# A helical minibinder against eukaryotic translation initiation factor 1

Target, eukaryotic translation initiation factor 1: MSAIQNLHSFDPFADASKGDDLLPAGTEDYIHIRIQQRNGRKTLTTVQGIADDYDKKKLVKAFKKKFACNGTVIEHPEYGEVIQLQGDQRKNICQFLIEIGLAKDDQLKVHGF

Starting binder: DEEEDEDENEEIFEFFVEVLLRMARRGERSKEQFERIFRVFEEIFGDDDEELLELFREIMREVLRN

Structure prediction before any mutation:
């Protein structure tokens, strides 16, 4: 029954490039995972964008125990509650959030520096 | 009076239950997803807290039922 000659609508590259320029920076659905090196020597990993109605203090306790690291929740004037973890926890956080279904792979933006 | 000193494991447990309940409210009752959540929960404790693990399994069964 399907008309194969009309499958031109399945071209994700064309559609993706048309839409990408307009949106990603302002979307509240993304979880941003960043690494930051402070003026000392220690690396920090931050997690921004987890829904505000999750209890991030409890989540940080789970992170600290699973990753064997220090961590806290801070209030950011622009981004709201942001999780800080000691060390480079980018892979650990991504795996954790995906495994428990709090985020999908395409909802995570991992930033390097 | 300090209610959080000795019960950090209980707070981690409560977080994971909240994750399950939010999925249930959205109608997302995937057995595979719930098993992944349990695996992460089990890895966090990494020891012999069988009572907490069994309680979590019981909650998962109730949520999967409806």
């Amino acid at each position: 029954m399907s008309a194969i000659q009309n499958l031109h609508s399945f071209d994700p590259f064309a559609d993706a490039s048309k839409g990408d320029d307009l949106l990603p920076a302002g979307t509240e659905d993304y979880i941003h995972i960043r690494i930051q090196q402070r003026n000392g020597r220690k690396t920090l990993t931050t997690v921004q964008g987890i829904a505000d109605d999750y209890d991030k203090k409890k989540l940080v306790k789970a992170f600290k125990k699973k990753f064997a690291c220090n961590g806290t929740v801070i209030e950011h004037p622009e981004y709201g509650e942001v999780i800080q973890l000691q060390g480079d926890q980018r892979k650990n956080i991504c795996q954790f959030l995906i495994e428990i279904g709090l985020a999908k792979d395409d909802q995570l933006k991992v930033h390097g520096f | 009076d300090e209610e959080e000193d000795e019960d950090e494991n209980e707070e981690i447990f409560e977080f994971f239950v909240e994750v399950l309940l939010r999925m249930a409210r959205r109608g997302e009752r995937s057995k595979e997803q719930f098993e992944r959540i349990f695996r992460v929960f089990e890895e966090i404790f990494g020891d012999d807290d069988e009572e907490l693990l069994e309680l979590f399994r019981e909650i998962m069964r109730e949520v999967l039922r409806n």

The target site combines helical lysines (K58, K61, K65, K66), nonpolar helical residues (L59, A62, F96, I100) beside E99, and loops at D53–D55 and G101–L102. The 66-residue binder meets it with two helices. All structures and binding outcomes here are computed predictions, not measurements.

Each candidate is made from, and compared with, the current lead, initially the starting binder. Residues belong to the binder unless marked as the target's.

## The lysine-rich helix and the G101 loop

Against the target, E11Q/R36K/E43A makes for an essentially unchanged binder in the prediction. Q11 trades a salt bridge to target K61 for a hydrogen bond, A43 loses the bridge to target K66, and position 36 still only grazes target E99. Neither bridge seems essential. The starting binder stays.

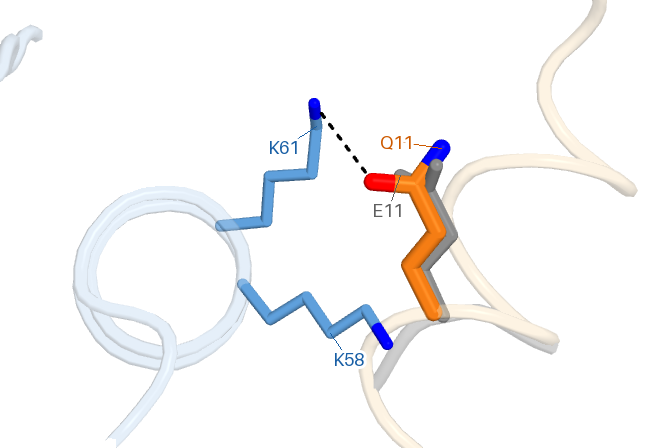
E11Q beside target K58 and K61, with the old side chain gray, the new one orange and target residues blue. Here and below, any dashes link polar atoms that lie close in one sampled model; a bond that most other predictions lack is treated as absent in the text.

In the presence of D1G/M23H/D48E, predicted binding appears enhanced. H23, on helix 1, keeps methionine's contact with target G101 and adds a hydrogen bond to the target I100 backbone. The longer loop residue E48 reaches target K65 for a salt bridge, while position 1 remains unengaged. Either new polar contact could explain the gain. This candidate becomes the current lead.

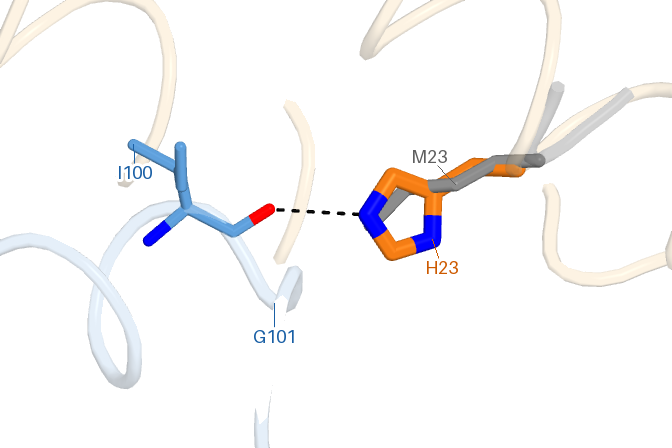
M23H beside target I100 and G101.

## The nonpolar patch and its borders

For F16K/I37A/E43D, the computed verdict is strongly detrimental. No reliable binding arrangement emerges, so the new contacts are unknown. In the lead, F16 and I37 rest against target F96 and I100, respectively, and E43 pairs with target K66. Charging one nonpolar side chain and truncating another plausibly disrupts that packing.

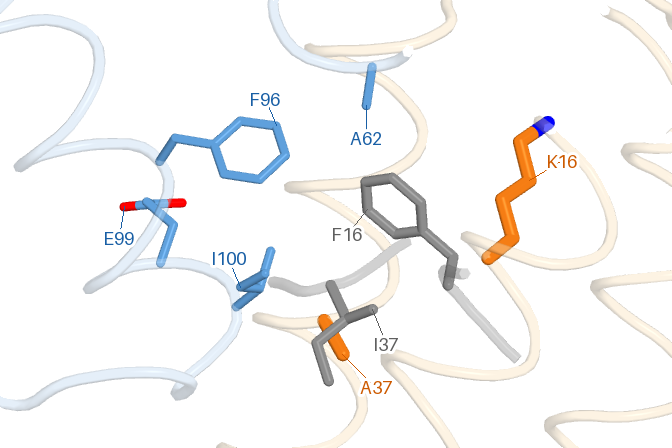
F16K/I37A laid onto the earlier design's pose, near target F96 and I100.

The F15Y/E43R/I44L variant is expected to bind far less avidly than the current lead. Y15 still contacts target Y54, K58 and L59, but brings a hydroxyl into largely nonpolar surroundings. R43 turns attraction to target K66 into likely repulsion, while L44 keeps isoleucine's partners. The hydroxyl and the charge reversal may both contribute.

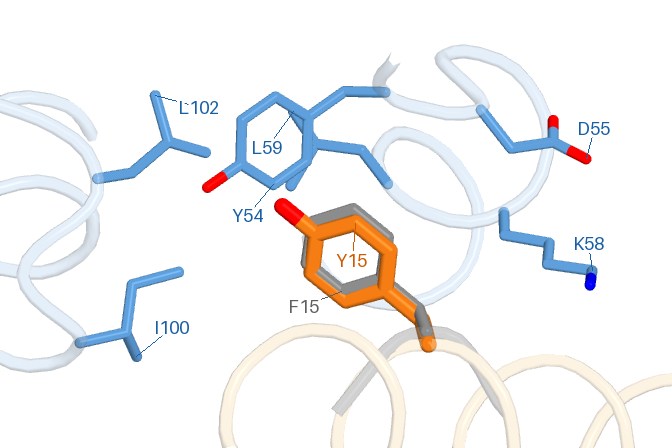
F15Y among target Y54, K58, L59 and I100.

R26K/I44M/E48N leaves a binder predicted to be about equally good. K26 loses a faint contact with target Y54, and N48 gives up the bridge to target K65. M44 adds target A62 to its neighbours, so either extra packing compensates or the bridge matters little.

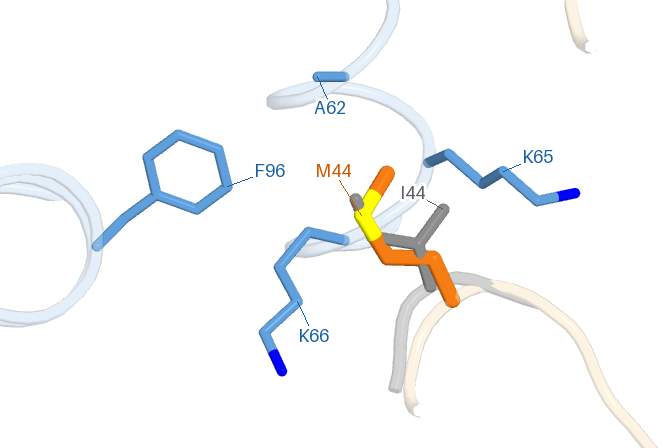
I44M beside target A62, K65 and K66.

Under E11R/F15N/R22H, modelled binding is far worse. R11 loses the bridge to target K61, and H22 leaves target D53 and Y54 for target L102. N15 hydrogen-bonds to target Y54, but a small amide probably cannot replace the surface buried by a phenyl ring.

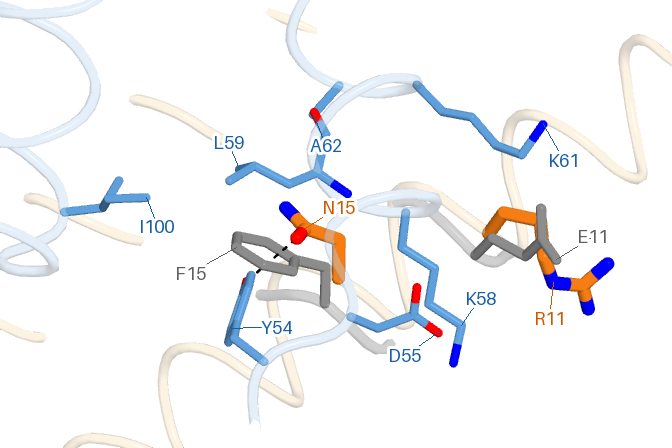
F15N/E11R near target Y54, K58, L59 and K61.

Against the target, E8N/E11D/I44V makes for little predicted change. N8 adds a hydrogen bond to target K61, D11 preserves the salt bridge to that lysine, and V44 still lies against target K65 and K66. Shorter side chains apparently suffice here.

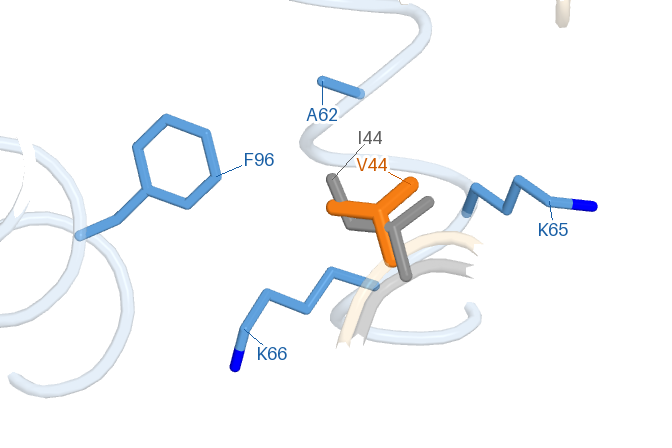
I44V beside target A62, K65 and K66.

With R22V/F45M/E48D, computed binding appears unaffected. V22 surrenders arginine's salt bridge and hydrogen bond to target D53 but still touches target Y54. M45 largely withdraws from target K65, while D48 stays paired with it. New F15 contacts with target F96 and I100 may offset the losses.

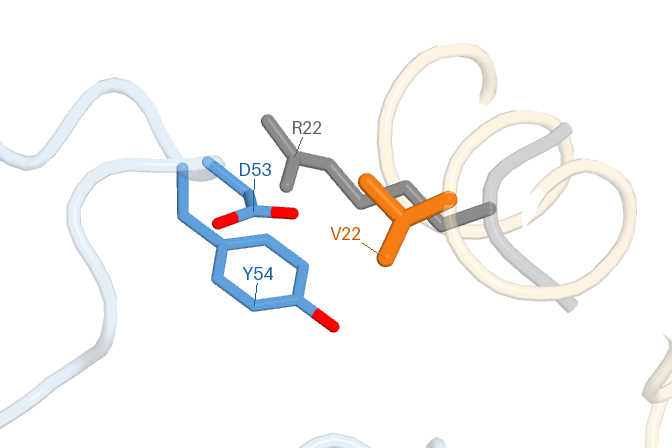
R22V beside target D53 and Y54.

The predicted verdict on F15Y/R22M/Q33S is strongly detrimental. Y15 loses contact with target Y54, M22 with target D53, and S33 with the target E99 backbone. Because position 22 has already given up arginine without evident cost, suspicion falls more on the tyrosine or the shortened residue 33.

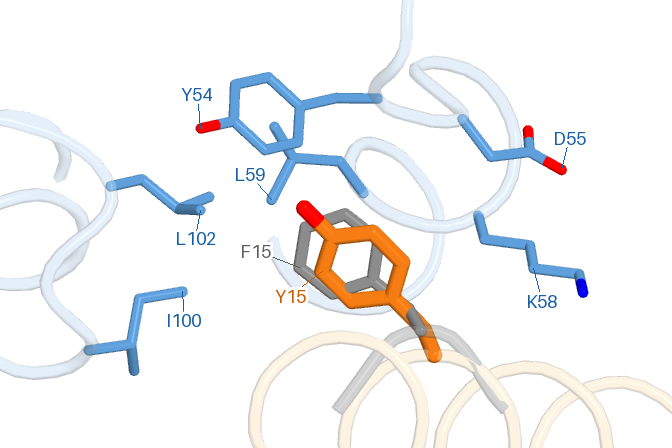
F15Y among target Y54, K58, L59 and L102.

## The surface around target F96 and I100

The E8P/R26S/V40L variant is expected to bind less avidly than the current lead. On helix 2, V40 sits among target K66, F96, E99 and I100; the larger leucine loses target E99. P8 loses target K61 and may disturb helix 1, since proline lacks a backbone hydrogen-bond donor. S26 gives up only a marginal contact.

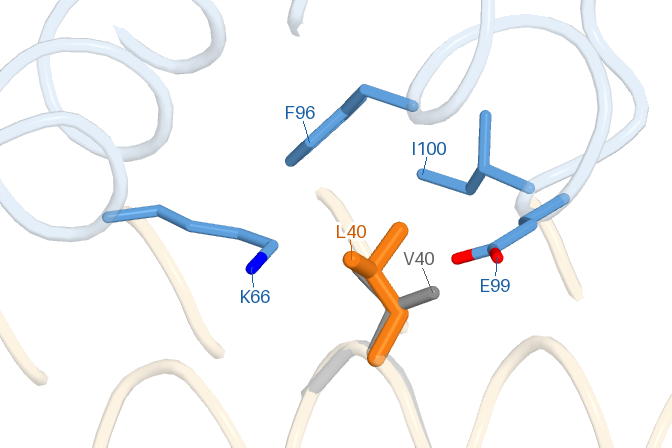
V40L among target K66, F96, E99 and I100.

I37L/V40E/F45Y leaves a weaker predicted binder. L37 retains target I100, but Y45 disengages from target K65. E40 gains a salt bridge to target K66 while placing negative charge near target E99 and against nonpolar surface, which may cost more than the bridge returns.

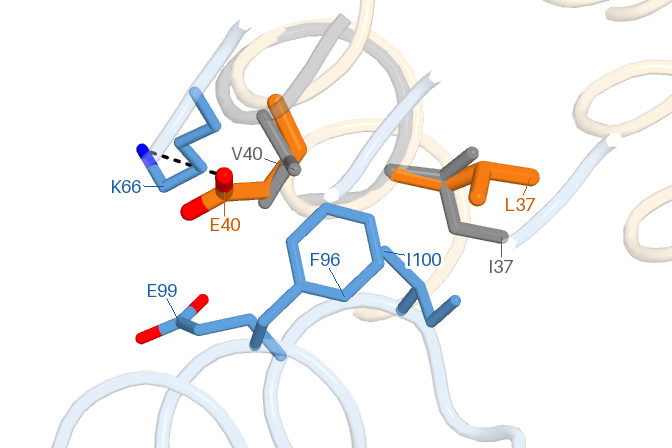
V40E/I37L near target K66, F96, E99 and I100.

Under F15L/V19A/E43N, modelled binding is worse. L15 keeps the ring's partners with a smaller side chain, A19 only brushes target I100 where valine rested against it, and N43 reduces the target K66 bridge to a hydrogen bond. Thinner nonpolar packing is a plausible cause.

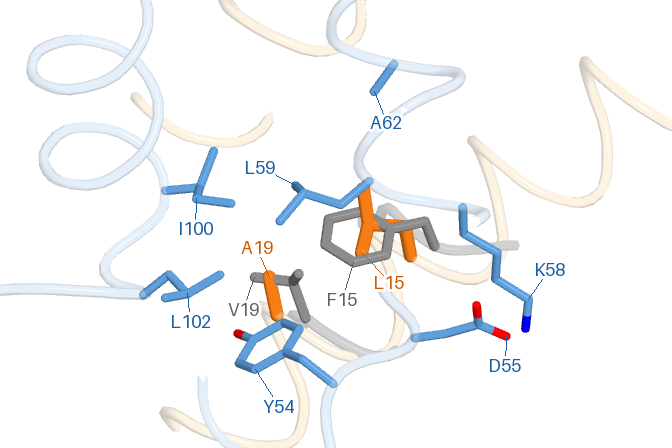
F15L/V19A near target Y54, L59 and I100.

Against the target, F16Y/H23F/V40N makes for a worse binder in the prediction. Y16 still meets target F96, but F23 cannot form histidine's hydrogen bond to the target I100 backbone. N40 hydrogen-bonds to target E99, loses target K66 and sets a polar amide against nonpolar residues. Any of the replacements could contribute.

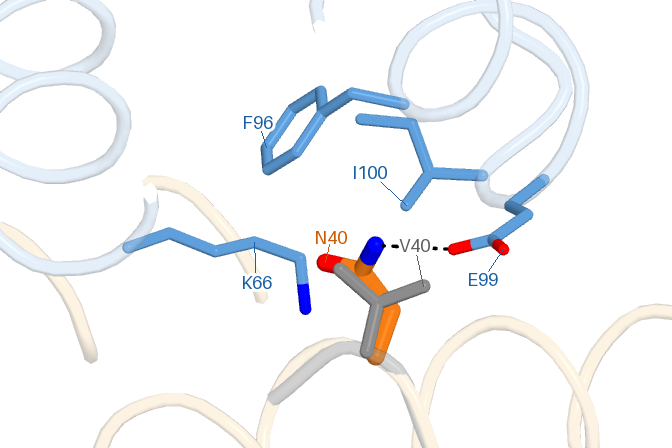
V40N among target K66, F96, E99 and I100.

## Helix 1 and the target's D53–D55 loop

In the presence of E11D/R22V/S30D, predicted binding appears unaffected. D11 keeps the bridge to target K61, and loop position 30 stays out of contact. V22 again loses target D53, perhaps balanced by F15 reaching target F96 and I100 and by E18 meeting target Y54. The current lead still carries only D1G/M23H/D48E.

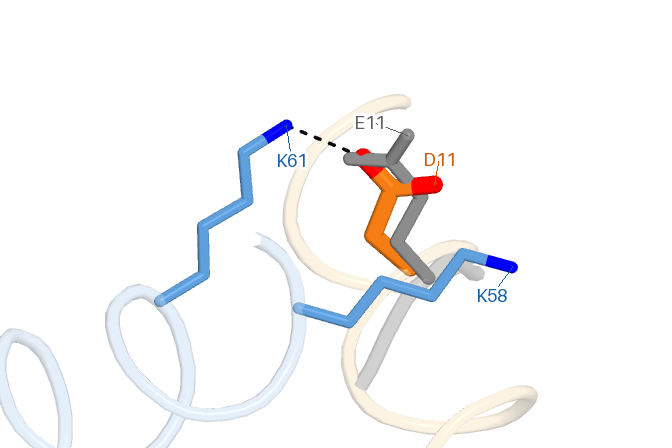
E11D beside target K58 and K61.

For D7R/R22V/S30D, the computed verdict is beneficial, and it becomes the current lead. V22 loses target D53 but keeps target Y54, F15 gains target I100, and E18 both touches target Y54 and hydrogen-bonds to the target D55 backbone. Positions 7 and 30 make no lasting contact before or after. This candidate differs from the preceding one only in carrying R7 and retaining E11. An indirect effect of R7 on the acidic start of helix 1 is possible, but the contacts do not establish it.

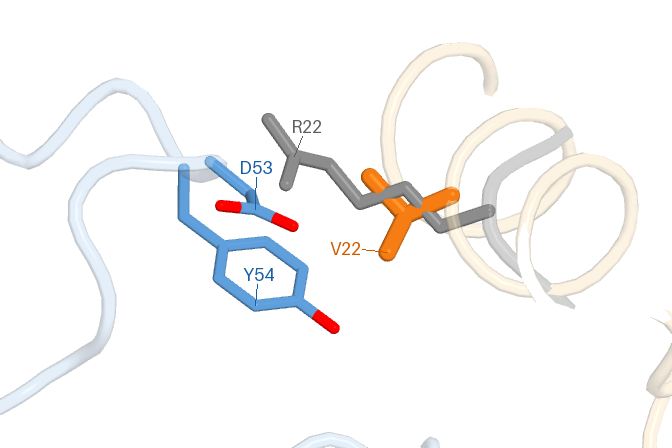
R22V with target D53 and Y54.

The I12Y/F15L/E43Q variant is expected to bind far less avidly than the current lead. The bulkier Y12 retains target K61, A62 and K65, but L15 loses target Y54 and I100, and E18 lets go of the target loop. Q43 holds target K66 by a hydrogen bond instead of a salt bridge. Enlarging one residue while shrinking its neighbour a turn away may unseat helix 1.

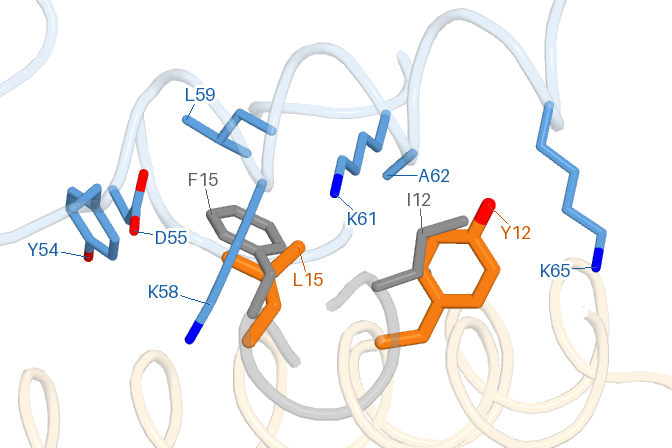
F15L/I12Y near target Y54, L59, A62 and K65.

E10R/E18Q/E43D leaves a binder of about equal predicted strength and is not carried forward. Position 10 remains unengaged, and D43 keeps the bridge to target K66. Q18 preserves glutamate's contacts and adds a hydrogen bond to the target D53 backbone, suggesting that this position needs no charge.

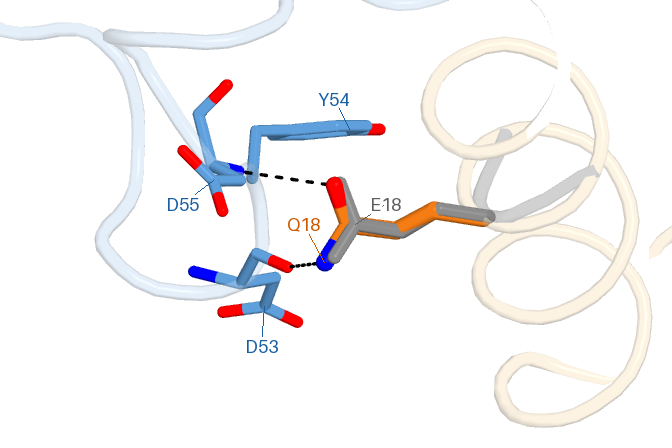
E18Q beside target D53, Y54 and D55.

## The assembled interface

The best design carries D1G/D7R/R22V/M23H/S30D/D48E. It is predicted to bind far better than the starting binder, with a confidently modelled interface.

Final binder: GEEEDERENEEIFEFFVEVLLVHARRGERDKEQFERIFRVFEEIFGDEDEELLELFREIMREVLRN

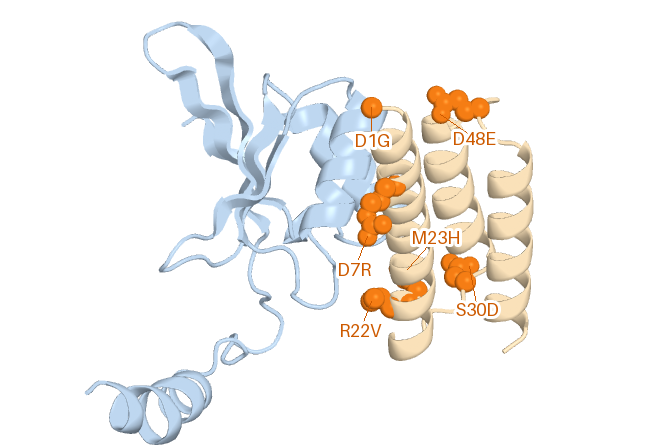
The final complex, with the target pale blue, the binder pale orange and side chains that differ from the start as orange spheres.

The predictions favor a closely fitted nonpolar centre, although replacements always come in groups and individual roles remain inferences. Phenylalanine is preferred at position 15, against target Y54, K58, L59 and I100, and compact valine at position 40, against target F96 and I100. Every candidate replacing either fares worse. I12, F16, V19 and I37 complete this surface and, on thinner evidence, are best kept.

At the rim, the predictions favor hydrogen bonds to the target backbone from H23, Q33, and glutamate or glutamine at position 18. Valine suffices at position 22, and position 44 accepts isoleucine, valine or methionine. Acidic residues at 11, 43 and 48 complement the target lysines, though each salt bridge appears dispensable. The changes to avoid are polar or smaller side chains at 15, polar or larger ones at 40, charge at 16, and positive residues at 11 or 43 facing those lysines.